Client: Which surface of the target, a DUF3106 domain-containing protein, does this minibinder cover?

Target: MLRAASVAAMLFAVSVVAQPPTKIPPRTMNAHPSKTPQPQHLAEWMDSHRNLSPAAQQQALEHEPGFQSMKPDVQQRMRDRLTELNNMPPAQRQRVLARTQAMEKLTMPQRQQVRGAMQQLGALPEDRRKVVARTFRDMRDMPPNQREAYMNSEWYRGQFNDQERATLSNLMAVEPMLPLTPAVRTAPPVPQR

Starting binder: MSDDDDERLDRRFKAFMDLEEALAELRASSSDDGGGGHSFLASFLQVLMMIDLILFFFDDDDD

A model of the two together, with the target as the first chain:
């Protein structure tokens, strides 16, 4: 989500001039606490640190408040991703970052639905979680009419218990909320097997 | 025959859940008006989560 910014602007409201040497927008008019993108988004952070070498950017990331309290695994993923984004051609980097901004537009209930579906999946025993996740991918690739027929079939009802079927239904309900890959939903029916 | 695919989906799932927990902890520690002292990190975690979610829901090269 982007914004008009929390147009809050202590910094540059007045200075029309100001389009200050930086482009820091003024903080006037703010209004939108949750939708106002500020130089706090990853893309904007990267742009404001573009004068730094990649190593210096890593140091800046590591000194961000809160970074050191994350699990080491998460810290490492963030460092690796920053490197990857810096190595991408600029147009590709912009497309990746734009996709993530689209996900920021999910409403709170939608985010809770995504989290709830993933939590239901996590509540399954590991071997069942894998089977259910794979079944979800197969169903996602079916045309909608075929998918509905499959979920109403006796085979489907015999292969999965109530909890697993609820999980699959919730995953399917979340899928259209994700504004990612669109419509290429021509999954081939499973021909073989 | 897809054991490797199943493991990869599971790793993407676990990665997403770990990042979601990290994001929730980050937001709880800066809740309220603190004024988003961690807004950049939250945005960055959301980028990581988004990538894992896309790979979980839509990575078709392996399908």
């Amino acid at each position: 989500m982007l914004r008009a910014a929390s147009v809050a602007a202590m910094l540059f409201a007045v200075s029309v001039v100001a389009q200050p040497p930086t482009k820091i927008p003024p903080r006037t008019m703010n209004a939108h606490p949750s939708k106002t993108p500020q130089p706090q988004h990853l893309a904007e952070w990267m742009d404001s640190h573009r004068n730094l070498s990649p190593a210096a950017q890593q140091q800046a990331l590591e000194h961000e408040p809160g970074f050191q309290s994350m699990k080491p695994d998460v810290q490492q993923r963030m460092r690796d991703r920053l490197t990857e984004l810096n190595n991408m051609p600029p147009a590709q980097r912009q497309r990746v970052l734009a996709r993530t901004q689209a996900m920021e537009k999910l409403t709170m209930p939608q985010r809770q639905q995504v989290r709830g579906a993933m939590q239901q999946l996590g509540a399954l025993p590991e071997d069942r979680r894998k089977v259910v996740a794979r079944t979800f991918r197969d169903m996602r690739d079916m045309p909608p009419n075929q998918r509905e027929a499959y979920m109403n079939s006796e085979w489907y009802r015999g292969q999965f218990n109530d909890q697993e079927r609820a999980t699959l239904s919730n995953l399917m309900a979340v899928e259209p909320m994700l504004p990612l890959t669109p419509a290429v939903r021509t999954a081939p029916p499973v021909p073989q097997r | 025959m897809s054991d490797d695919d199943d493991e990869r989906l599971d790793r993407r799932f676990k990665a997403f859940m770990d990042l979601e927990e990290a994001l929730a902890e980050l937001r709880a520690s800066s809740s309220d008006d603190g004024g988003g002292g961690h807004s950049f990190l939250a945005s960055f975690l959301q980028v990581l989560m988004m990538i894992d979610l896309i790979l979980f829901f839509f990575d078709d090269d392996d399908d």

Consultant: A broad, mostly helical surface, where hydrophobic residues such as L42, M78, M118 and F136 lie among many arginines and lysines. The binder's first helix supplies salt bridges and some nonpolar contact, while its second lays down a long hydrophobic face. Every structure and effect on binding discussed here is computed, not measured.

Client: What does the first trial, A22T in the binder's first helix, do?

Consultant: The modelled interaction stays about the same. Alanine rests against target V74, and the larger threonine also reaches M70, with no evident benefit. The starting design remains the running best.

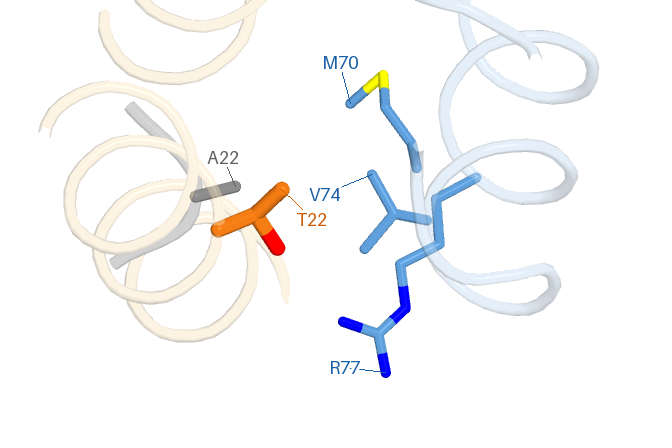
A22T beside target M70, V74 and R77, with the old side chain gray, the new one orange and target residues blue. Throughout, dashed lines are the polar contacts of just the one model drawn; the text goes by what most predictions agree on, which may be fewer bonds.

Client: And E20Y, in the same helix?

Consultant: Predicted strength hardly changes, so glutamate stays. Tyrosine gives up a salt bridge to target R115 but lies against R111, V114 and R115 and hydrogen-bonds to the R111 backbone. The binder shifts, and the gains and losses may cancel.

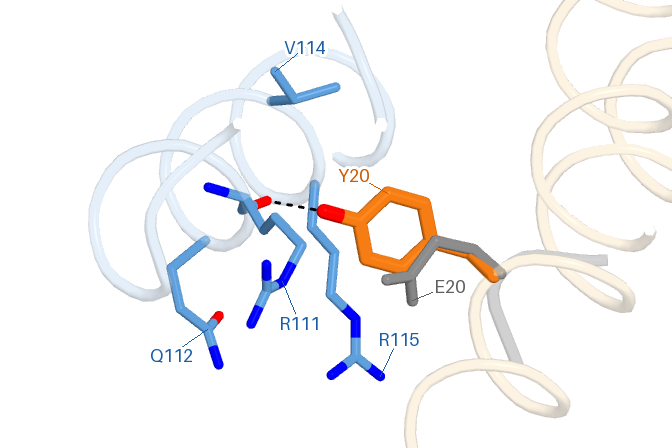
E20Y with target R111, Q112, V114 and R115.

Client: What about F16Y, one turn earlier?

Consultant: The modelled interaction gets stronger, making this the running best. Both rings contact target M118, and binder F57 now meets that methionine too. Tyrosine keeps the aromatic surface, but its hydroxyl shows no new hydrogen bond, so the contacts explain little of the gain.

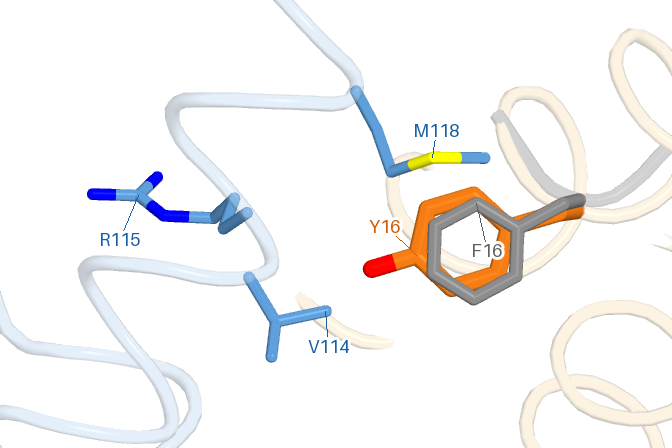
F16Y with target V114, R115 and M118.

Client: How does D10R, a charge reversal early in the first helix, fare?

Consultant: It leaves the modelled interaction much as it is, and is not kept. Aspartate pairs with target R129 while sitting near the like-charged E126; arginine swaps those relationships. As the pose moves, binder D6 and E7 lose salt bridges and binder S43 gains a hydrogen bond to target E104.

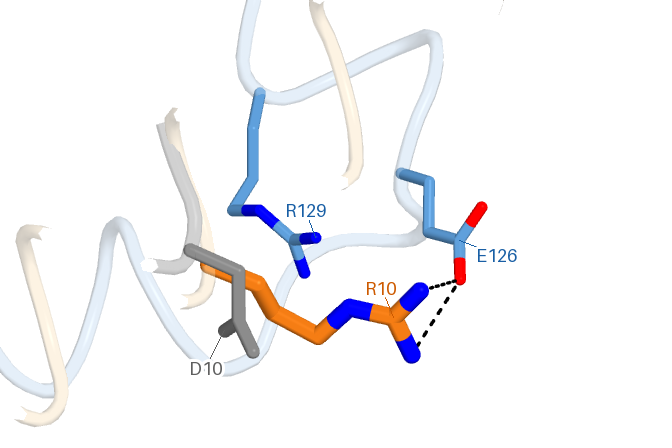
D10R with target E126 and R129, the old binder overlaid on the new pose.

Client: What happens with S43V, in the second helix?

Consultant: There is no real change in predicted strength, and serine stays. It touches target H41 and hydrogen-bonds to the L42 backbone, whereas valine only grazes Q40 and L42. That backbone bond appears dispensable here.

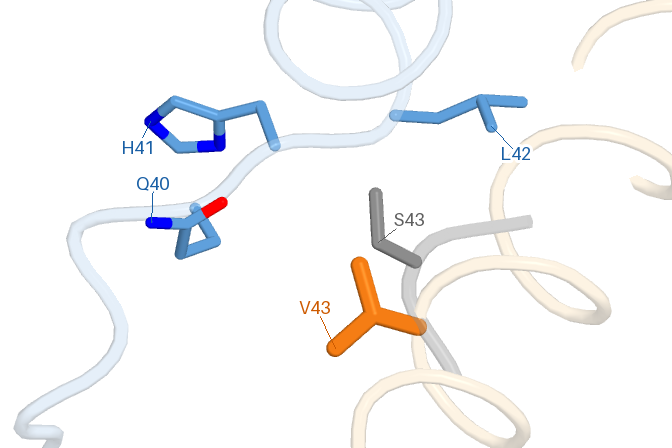
S43V with target Q40, H41 and L42.

Client: And D18P, midway along the first helix?

Consultant: This weakens the modelled interaction and is dropped. The salt bridge to target R77 disappears, binder M17 loses target M118 and Q119, and binder E21 loses its pairing with target K71. Proline lacks the backbone NH that holds a helix together, so local distortion may add to the cost.

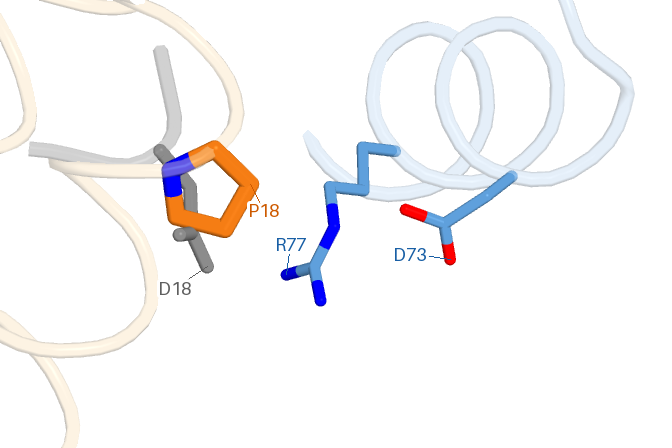
D18P with target D73 and R77.

Client: What if A15G and Y16L in the first helix come with A42Y in the second?

Consultant: The modelled interaction gets weaker, and none is kept. Leucine only brushes target M118, where tyrosine sits firmly. Binder position 15 stays marginal to target R77, and binder position 42 has no steady partner either way. Losing the ring or loosening the helix with glycine could be responsible, but this trial cannot separate them.

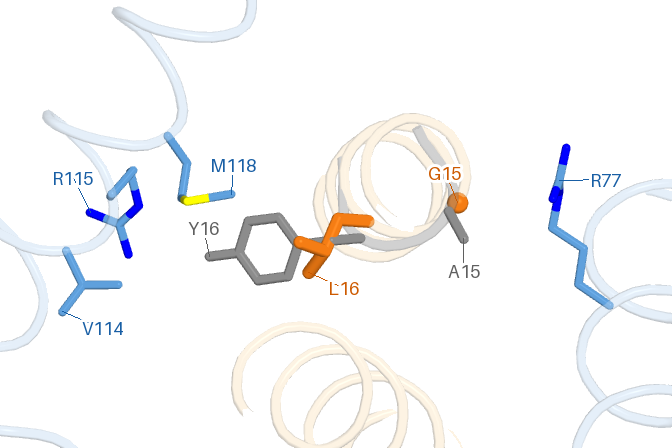
Y16L and A15G with target R77, V114, R115 and M118.

Client: How about L19A in the first helix, G37A in the connecting loop and M50I in the second helix?

Consultant: Together they strengthen the modelled interaction, and all three enter the running best. The alanines shed faint contacts, with target V74 and R77 for L19A and P65 for G37A. Isoleucine, branched and less flexible than methionine, keeps target T100 and trades M103 for R99 and P179. The pose also shifts, so no single mutation can take the credit.

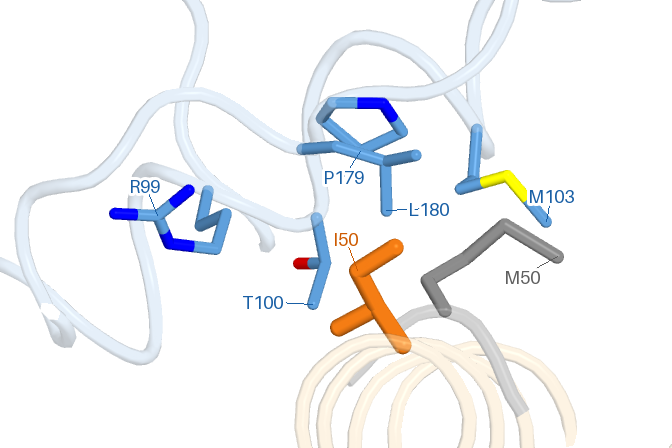
M50I with target R99, T100, M103, P179 and L180.

Client: What does L41Q do, near the start of the second helix?

Consultant: The modelled interaction comes out weaker, so leucine stays. It nestles against target E64, G66, F67 and M70. Glutamine hydrogen-bonds to the G66 backbone but loses E64 and F67 as the binder repositions. This target loop seems to prefer nonpolar coverage to an added polar bond.

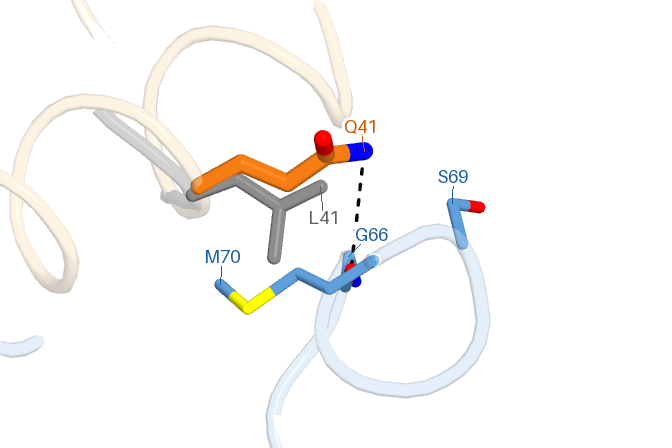
L41Q with target G66, S69 and M70, the old binder overlaid on the new pose.

Client: And S43A, in the same helix?

Consultant: Predicted binding weakens, and the mutation is discarded. Alanine still touches target H41 but loses the hydrogen bonds to the L42 backbone and to E104. Serine lacks the E104 bond in the design where valine is tolerated, which may explain the difference, though valine's extra bulk could also matter.

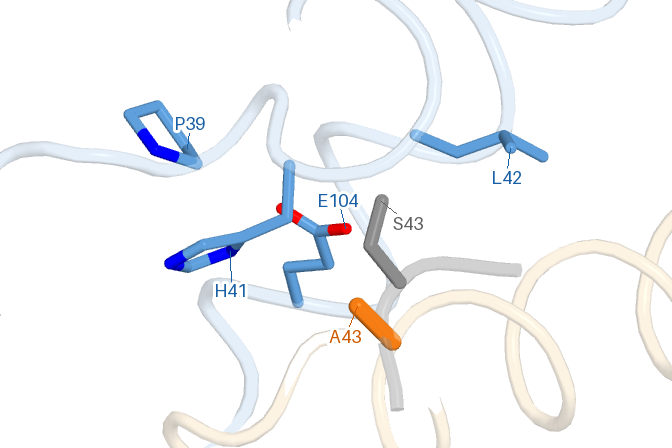
S43A with target P39, H41, L42 and E104.

Client: What comes of R27L, late in the first helix?

Consultant: The modelled interaction holds level, and the running best stands. Arginine lies against target R111, and leucine hardly reaches it. Relief from charge repulsion may be offset by the lost contact.

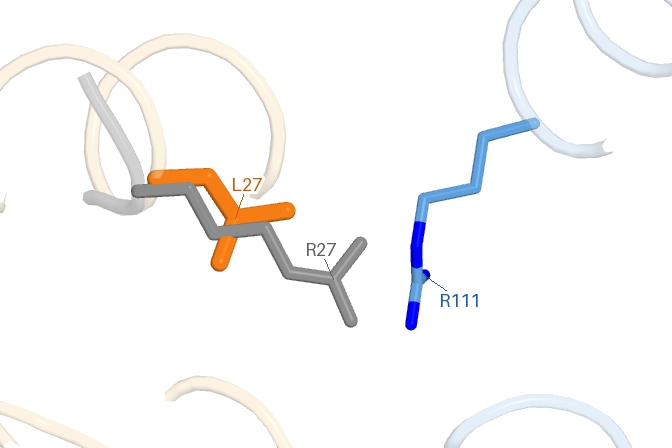
R27L with target R111.

Client: How does F57E fare, near the end of the second helix?

Consultant: It makes the modelled interaction weaker, so phenylalanine stays. The ring sits among target M118, L121, A133 and F136, while glutamate merely skims R137. Binder L53 also loses target L178 and L180. A carboxylate is probably a poor match for such a hydrophobic patch.

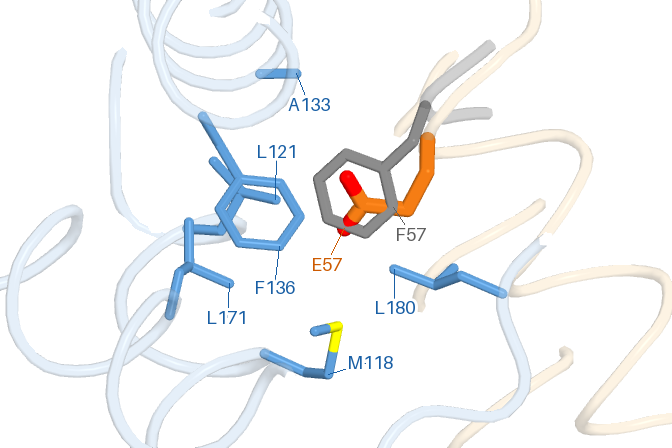
F57E with target M118, L121, A133, F136, L171 and L180.

Client: What about F40L, I51N and L53F together, along the second helix?

Consultant: The modelled interaction weakens, and the set is left behind. F40L loses target L61, despite adding a bond between its backbone and that of target Q40. I51N keeps target R81 but loses V96, while L53F retains the same partners. Reduced hydrophobic contact is a plausible cause, but the blame cannot be assigned individually.

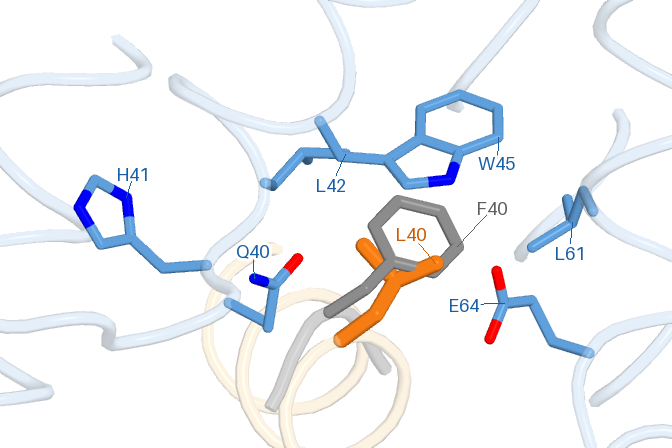
F40L with target Q40, H41, L42, W45, L61 and E64.

Client: And I51R alone, midway along that helix?

Consultant: The modelled interaction grows stronger, and this becomes the running best. Arginine gives up target V96, stays against R81 despite their like charges, and forms a salt bridge with E84. Its long chain probably preserves contact while carrying the charge to an acidic partner, which asparagine cannot do. An accompanying shift in pose may contribute.

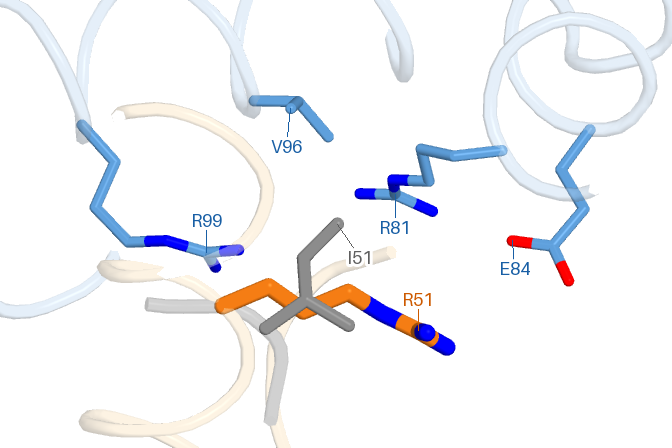
I51R with target R81, E84, V96 and R99.

Client: What do D10E in the first helix and Q46L and I54N in the second do together?

Consultant: Predicted strength is about unchanged, so none carries forward. D10E keeps the salt bridge to target R129. Q46L turns a glancing contact into a fuller one with target T100, M103 and E104. I54N leaves target R99 and P179 for L180 and hydrogen bonds to T181. Opposing effects could be hidden in the combination.

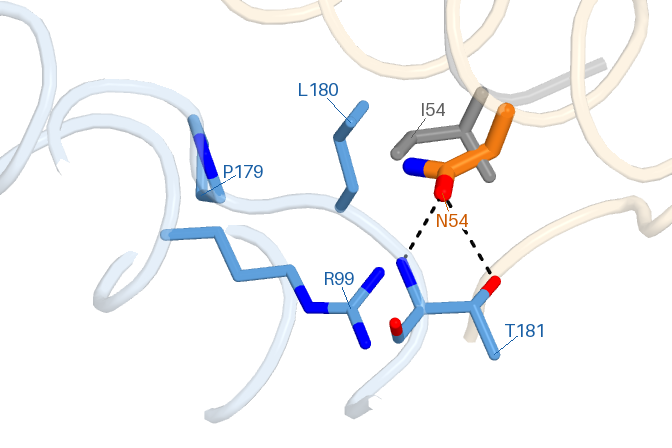
I54N with target R99, P179, L180 and T181, the old binder overlaid on the new pose.

Client: Which design is best overall?

Consultant: The one carrying F16Y, L19A, G37A, M50I and I51R. Its modelled interaction is far stronger than the starting design's, and its interface is predicted with confidence.

Final binder: MSDDDDERLDRRFKAYMDAEEALAELRASSSDDGGGAHSFLASFLQVLMIRDLILFFFDDDDD

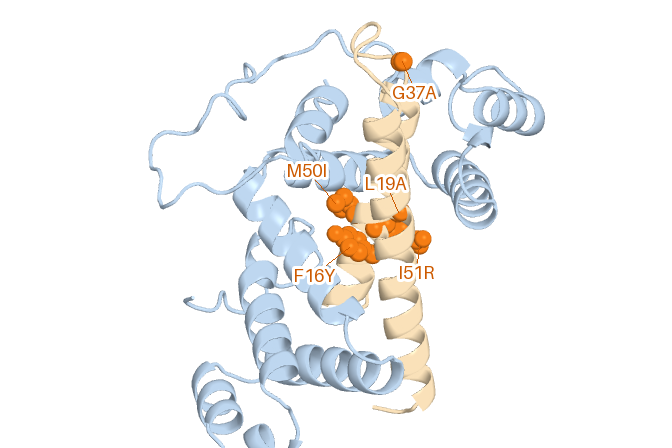
The final complex, with the target pale blue, the binder pale orange and side chains that differ from the start as orange spheres.

Client: So what does this target want from a binder?

Consultant: The predictions favor a long hydrophobic face flanked by matched charges. Binder F40, L41 and F44 cover the region around target L42, F67 and M78. Binder F13, Y16, L53, F56 and F57 gather around target M118, with F57 extending to F136. Single mutations support a nonpolar side chain at binder position 41, a large hydrophobic one at 57 and tyrosine at 16; the others' roles rest mainly on contacts.

Among polar residues, the predictions favor arginine at binder position 51, within reach of target E84, and serine over alanine at 43. Binder A19, A37 and I50 are supported only as a group, while positions 10, 20, 22 and 27 tolerate the substitutions tried. The predictions argue against proline in the middle of the first helix, and against polar or charged replacements for binder L41 and F57.